User: How can a nanobody grip a site where charged side chains and exposed backbone mingle with hydrophobic patches? The target is a Flavobacteriales NTP pyrophosphohydrolase MazG-like domain-containing protein.

Target: MDKLISNVKTWASDKNLLKEENIHAQMLKVLEEVGETAGAILKKKDQEIIDGLGDSFVTLIILCYQLNLEPKDCLQKAWNEIKNRKGKTVNGTFIREE

Starting nanobody: QVQLVESGGGSVQAGGSLRLSCAASGSISSFARMGWYRQAPGKQRELVAAIFRDGVANYADFVKGRFTISRDNAKNTVYLQMNSLKPEDTAVYYCKASGPYDASRGSGESYWGQGTQVTVSS

Predicted starting complex, target first:
């Protein structure tokens, strides 16, 4: 994982995609890829689901670096929060305790 | 309270070289990205090069391999080696240092130097 994230960073830097001023446009790209993935799921298009998930990761990684954040640190913060989160799984959906 | 001090600017003939330095001083966190921008008279400030702490760098298209950015994280210093200089490189060069996004602030810390003049004569 760390090597893949590093490869994406280097590729995006070479393509001049890591400009700090691009964060709003990049967030729209994230939404686009997630939306395409949702469409692929609804239409049961297996290869498009795999591609869309991958593209969603790439676009999020780029956004992190535009914000001068390490994607790994963002994920670590989220993990630290959820690892102690209480709740139950109901019908396949995790329902958070209030 | 953070100051960025540029040095190394000056006048040079076309085809010559200059090396710019920018040191951060004051009470600061380590910066995630440091870089150089330039502004010629009557033009917008534009990116020249930027570098992350791990050495990953990007360059504007007009650089075309003529400039090299590097950094010394221990000294909070970034360097720009400028070779094969052209008259169109004449501008004030500004150092920028950027910290990570901080939600309590609504932005990352960002600081600019005062600029150093680079003049390239034909």
């Amino acid at each position: 994982m760390d090597k893949l994230i590093s490869n994406v960073k280097t590729w995006a830097s070479d393509k001049n995609l890591l400009k700090e001023e691009n964060i709003h446009a990049q967030m729209l790209k994230v939404l686009e890829e997630v939306g395409e993935t949702a469409g692929a799921i609804l239409k049961k298009k297996d290869q498009e689901i795999i591609d869309g998930l991958g593209d969603s990761f790439v676009t999020l990684i780029i956004l992190c670096y535009q914000l001068n954040l390490e994607p790994k640190d963002c994920l670590q913060k989220a993990w630290n929060e959820i690892k102690n989160r209480k709740g139950k799984t109901v019908n396949g959906t995790f329902i958070r305790e209030e | 309270q953070v100051q960025l001090v540029e040095s190394g600017g000056g006048s040079v003939q076309a085809g010559g070289s200059l090396r710019l330095s920018c040191a951060a001083s004051g009470s600061i966190s380590s910066f995630a990205r440091m870089g150089w921008y330039r502004q010629a008279p009557g033009k917008q400030r534009e990116l020249v090069a930027a570098i992350f702490r791990d050495g990953v760098a990007n360059y504007a298209d007009f650089v075309k391999g003529r400039f090299t950015i590097s950094r010394d994280n221990a000294k909070n210093t970034v360097y720009l080696q400028m070779n094969s200089l052209k008259p169109e490189d004449t501008a004030v060069y500004y150092c920028k240092a950027s910290g990570p996004y901080d939600a309590s602030r609504g932005s990352g810390e960002s600081y600019w130097g005062q600029g150093t003049q680079v003049t390239v004569s034909s």

Expert: It has to replace the water around polar groups with suitable partners while covering nonpolar surface. All structures and outcomes here are computed, so real binding may differ. Numbering is sequential along each chain, not by antibody convention, and residues are the binder's unless marked as the target's.

User: Evaluate the effect of R33F on affinity.

Expert: Predicted affinity decreases. In CDR1, R33 forms a salt bridge with target E20 and hydrogen bonds to target N68 and the L18 and Y65 backbones. Phenylalanine can supply none of these, which probably explains why the variant has no reliable pose.

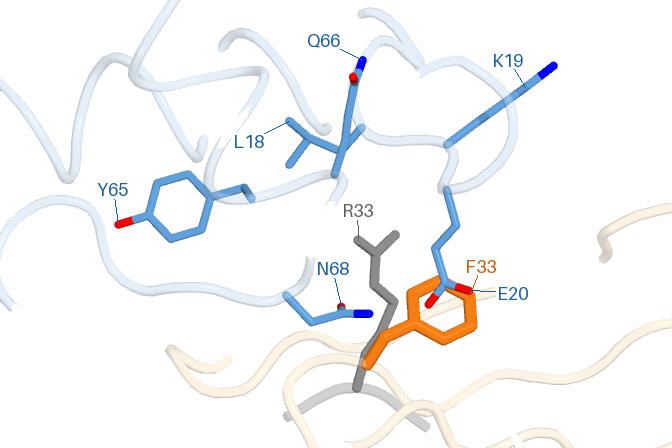
R33F is overlaid on the earlier pose near target L18, E20, Y65 and N68, with the old side chain gray, the new orange and the target blue. Dashes in these pictures mark polar contacts in a single prediction; the text counts only contacts that most of the models share.

User: Classify G99D as affinity-enhancing, affinity-reducing or neutral.

Expert: Affinity-reducing, as modelled. G99 in CDR3 grazes target L67 and N68, and with aspartate the docking becomes uncertain. A charge may be costly to desolvate there.

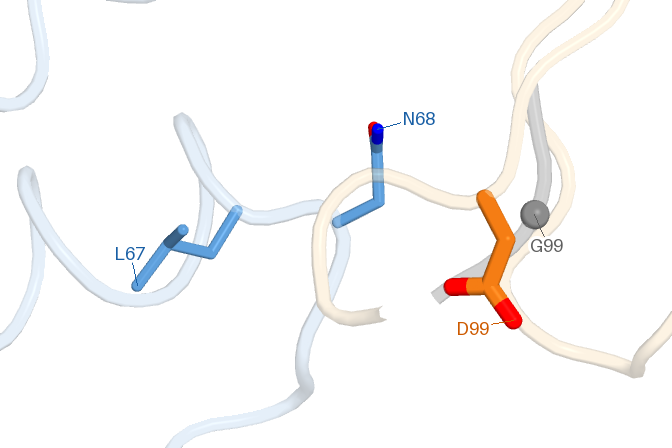
G99D is overlaid on the earlier pose beside target L67 and N68.

User: Is S98R+Y101I harmful or helpful?

Expert: Harmful, the prediction suggests. S98 hydrogen-bonds to target E20, while Y101 lies against target L67 and L69 and pairs backbones with the former. The variant lacks a convincing placement, and either substitution could be responsible.

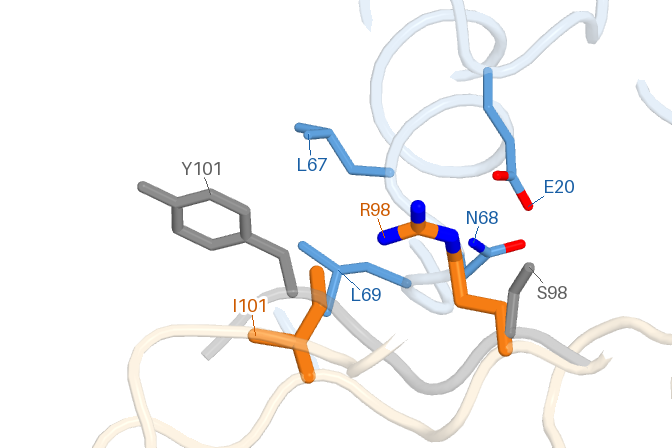
S98R+Y101I is overlaid on the earlier pose near target E20, L67 and L69.

User: Does N58D+Y59V disrupt association?

Expert: No, predicted association is promoted, making this the incumbent, or best design so far. In CDR2, position 58 keeps its hydrogen bond to target N16 and trades packing against target S13 for a backbone hydrogen bond. Y59 has no steady partner, whereas V59's backbone bonds to target N16. Framework Y37 and L47 also reach target E21 and K19, respectively, suggesting that the pair lets the binder settle closer.

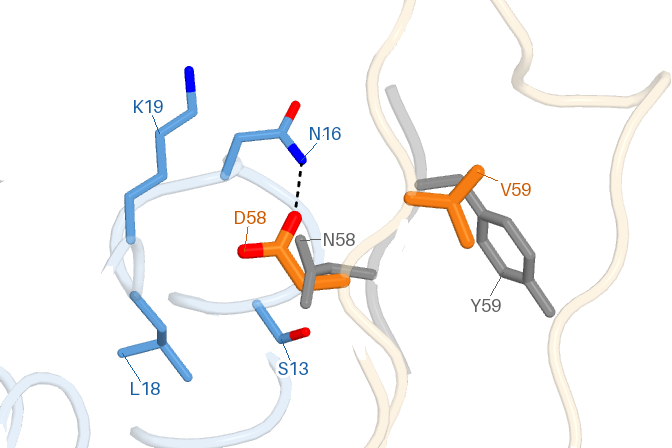
N58D+Y59V appears with target S13, N16, L18 and K19.

User: What happens to binding if we go with G99L?

Expert: It is predicted to improve, so L99 joins the incumbent. Glycine brushes target L67 and N68, and leucine only the latter, so the contacts don't explain the gain.

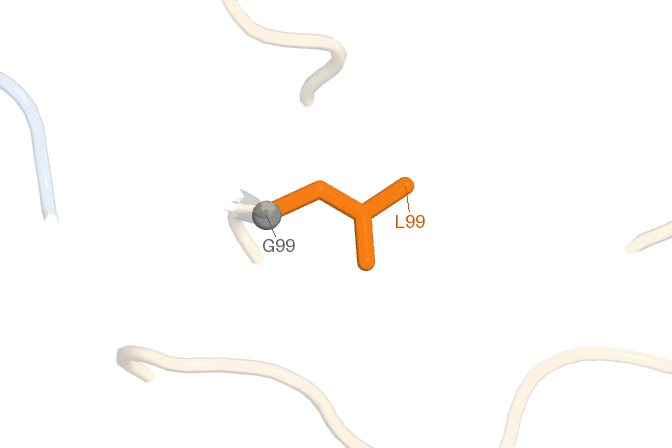
G99L appears with no target residue close enough to draw.

User: Would you expect A32V+S110D to destabilise the complex?

Expert: Yes, severe destabilisation is expected. A32 rests against target N68, and S110 skims target E20. The variant has no dependable pose, perhaps through crowding by valine or repulsion between carboxylates.

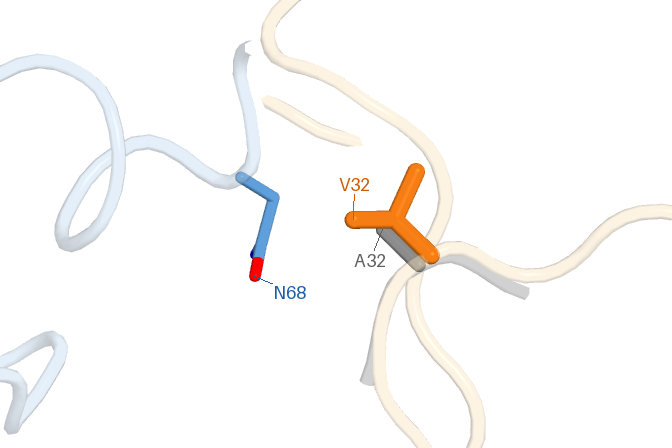
A32V appears beside target N68.

User: Evaluate the effect of D54W on affinity.

Expert: Computed affinity decreases sharply. D54 forms a salt bridge with target K9. Bulky, neutral tryptophan cannot replace it, plausibly explaining the uncertain docking.

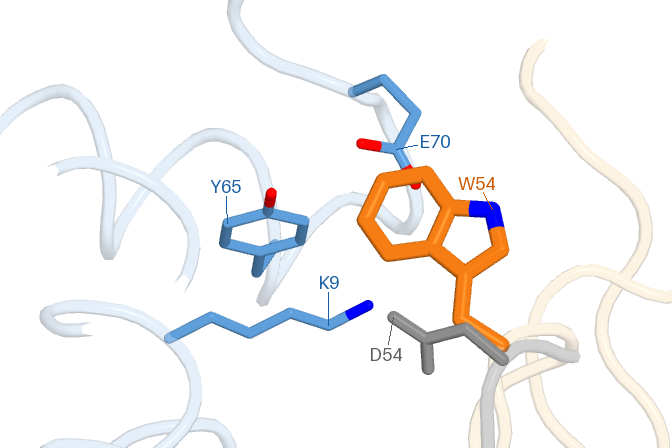
D54W is overlaid on the earlier pose near target K9, Y65 and E70.

User: How would you classify D54E+D58E?

Expert: Affinity-reducing, by prediction. E54 keeps the salt bridge to target K9 but approaches target E70, a possible repulsion. E58 exchanges hydrogen bonds to target S13 and N16 for ones to the target's L17 and L18 backbones. D61 gains a bond to target N16, but V59 loses its own, and F52 leaves target Y65. The longer acids may overreach.

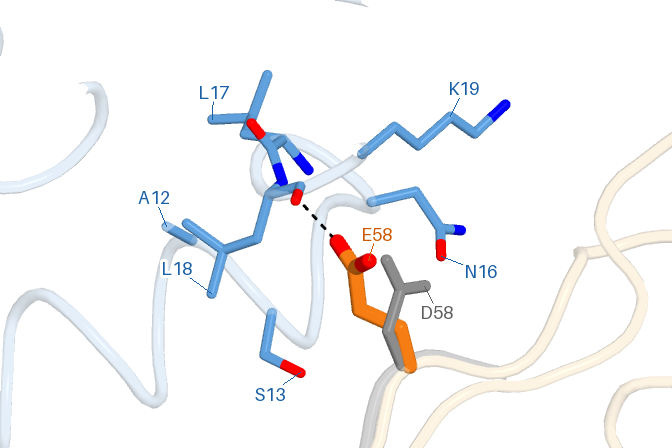
D58E appears with target S13, N16, L17 and L18.

User: Is V56Y+K96R harmful or helpful?

Expert: Very harmful in the model. V56 leans on target K9, and K96 pairs with the charge of target E20. No clear pose emerges; although arginine preserves the charge, either larger side chain might fit poorly.

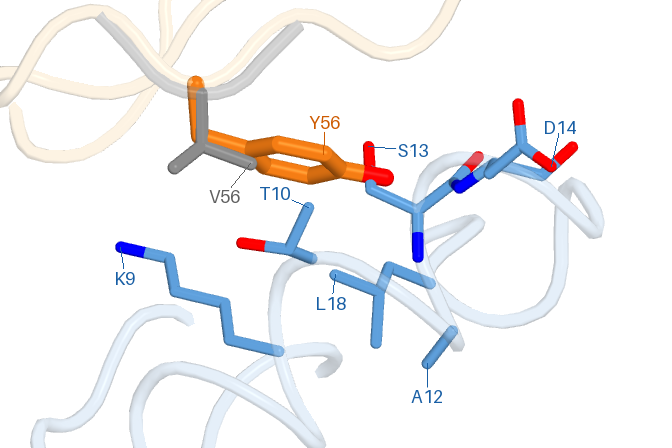
V56Y is overlaid on the earlier pose near target K9, T10 and S13.

User: Does K96Y+Y101V disrupt association?

Expert: Yes, modelled association is badly disrupted, leaving placement unresolved. Tyrosine cannot keep K96's salt bridge to target E20, and valine offers target L67 and L69 less surface than Y101. Both may contribute.

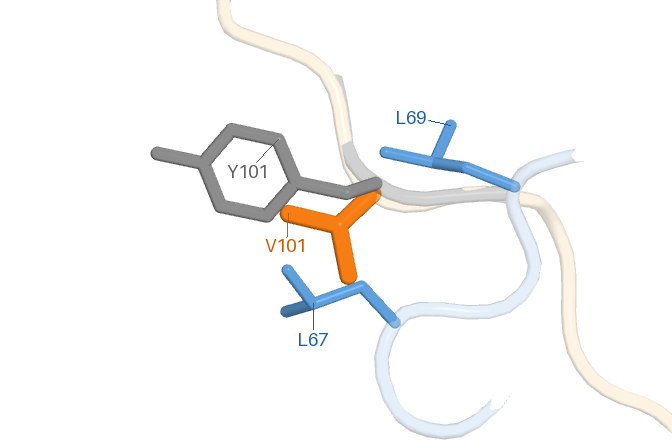
Y101V appears beside target L67 and L69.

User: What happens with A57L+D58H?

Expert: Predicted binding gets much weaker. Both original backbones bond to target S13, and D58 also bonds to target N16. The variant docks unreliably, perhaps because this stretch has little room for bulk.

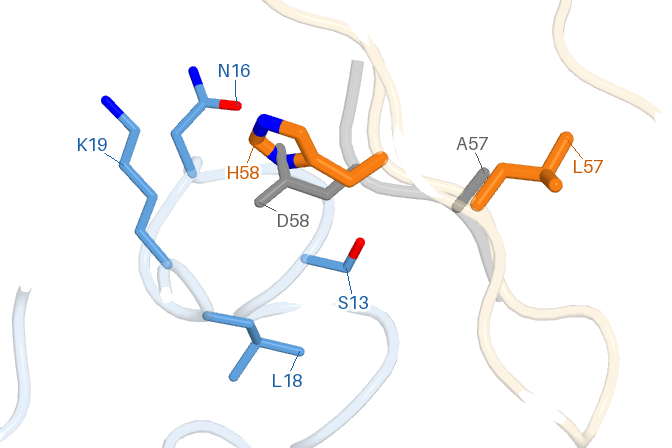
A57L+D58H appears with target S13, N16 and L18.

User: Would you expect R33S+P100Y to destabilise the complex?

Expert: Yes, the predicted complex is greatly destabilised, with no settled pose. Serine is presumably too short for R33's network around target E20. P100 only skirts target L67, N68 and L69, but tyrosine there could also interfere.

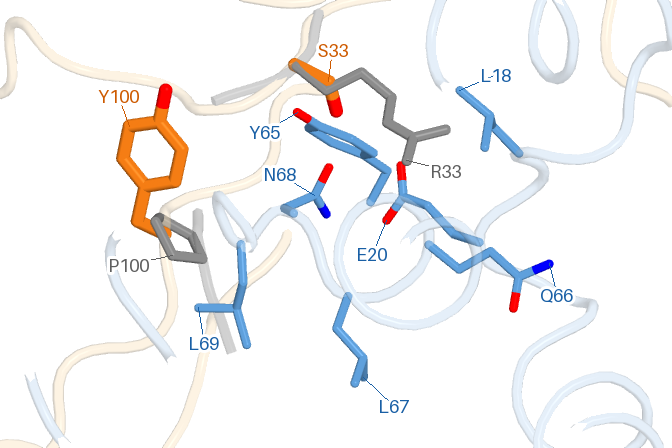
R33S+P100Y is overlaid on the earlier pose near target E20, Y65 and N68.

User: Evaluate the effect of A57G+D58N on affinity.

Expert: Predicted affinity increases, and this becomes the incumbent. G57 gives up alanine's backbone bond to target S13. N58 keeps the bond to target N16, packs against target S13 and bonds to the target's S13 and D14 backbones. D61 gains a bond to target N16, while K64 loses one to target D14. Unlike a carboxylate, asparagine's amide can donate to backbone carbonyls, which may help.

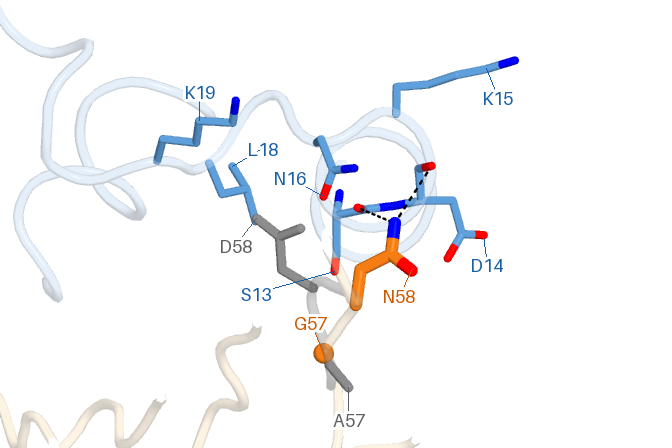
A57G+D58N appears with target S13, D14 and N16.

User: Classify N58D on its own.

Expert: Affinity-reducing, as computed. N58's hydrogen bonds disappear, and D58 sits against the like charge of target D14. K64 regains its bond to that residue's backbone, but V59 loses target N16. Asparagine is thus favored alongside G57; the earlier gain with aspartate may reflect Y59V or the presence of A57.

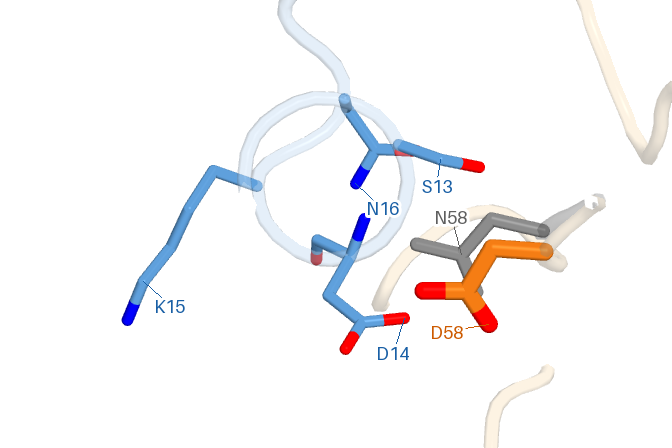
N58D appears with target S13, D14, K15 and N16.

User: Is R33Y+K96R harmful or helpful?

Expert: Markedly harmful, by prediction. Both original residues form salt bridges with target E20. Removing one charge and reshaping the other may break that clamp, and no trustworthy pose remains.

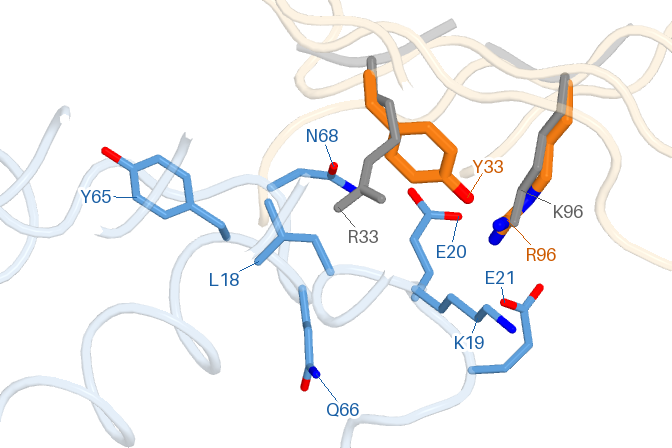
R33Y+K96R is overlaid on the earlier pose near target E20, E21 and N68.

User: Does F52L+G57R disrupt association?

Expert: Yes, computed association is strongly disrupted. F52 nestles against target K9, L18 and Y65, while G57 just meets target S13. Docking becomes doubtful, possibly because leucine underfills the patch or arginine crowds its edge.

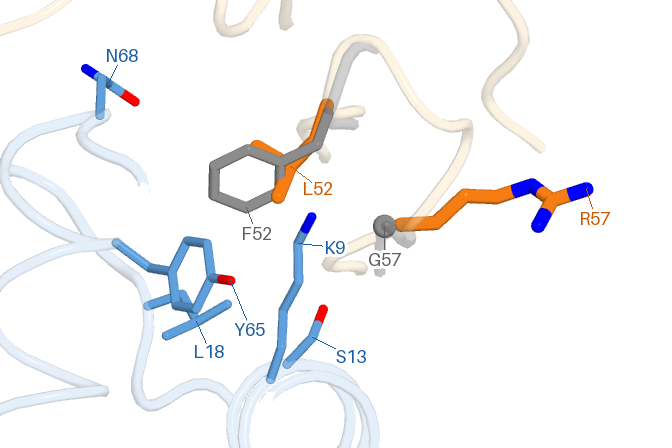
F52L+G57R appears with target K9, S13, L18 and Y65.

User: What happens if we go with V59H+Y101V?

Expert: Modelled binding gets much weaker. H59 loses valine's backbone bond to target N16. V101 keeps tyrosine's contacts with target L67 but misses target L69. Although G57 gains a bond to target S13, N58 releases the target's S13 and D14 backbones. Losses in either loop could matter.

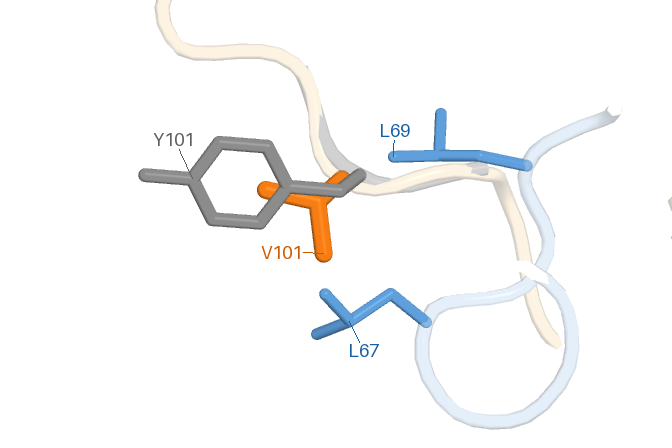
Y101V appears with target L67 and L69.

User: Would you expect F52L+L99I to destabilise the complex?

Expert: Yes, substantial destabilisation is expected, with no well-defined pose. L99 hardly reaches target N68, whereas F52 covers target K9, L18 and Y65. Losing the ring is a plausible cause, though F52L never appears alone.

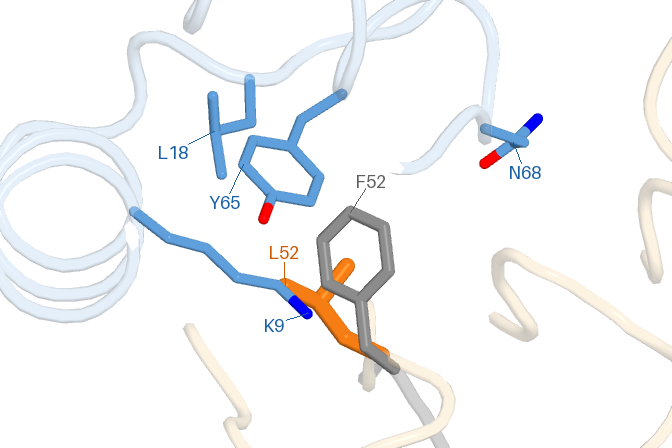
F52L is overlaid on the earlier pose near target K9, L18 and Y65.

User: Which design is best overall?

Expert: The incumbent carrying A57G+Y59V+G99L, with position 58 back at asparagine. It is predicted to bind far better than the start, with moderate confidence in its interface.

Final sequence: QVQLVESGGGSVQAGGSLRLSCAASGSISSFARMGWYRQAPGKQRELVAAIFRDGVGNVADFVKGRFTISRDNAKNTVYLQMNSLKPEDTAVYYCKASLPYDASRGSGESYWGQGTQVTVSS

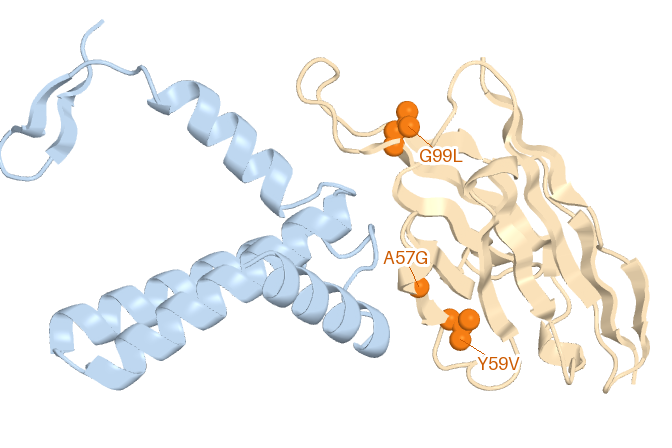
The whole final complex shows the target pale blue, the binder pale orange and side chains differing from the start as orange spheres.

User: What does this target want from a binder?

Expert: The predictions favor positive R33 and K96, supported by the S98 hydroxyl, around target E20, and a short acid at 54 facing target K9. They favor aromatic F52 against target L18 and Y65, and Y101 against target L67 and L69. Along the target's S13 to N16 stretch, they prefer compact G57, amide-bearing N58 and backbone-bonded V59. Leucine is preferred at 99, for unclear reasons.

They disfavor replacing R33, shrinking those aromatics, adding bulk at 54 or 56 to 58, and placing aspartate at 99 or, alongside G57, at 58. Much of this rests on paired substitutions, so individual contributions remain uncertain.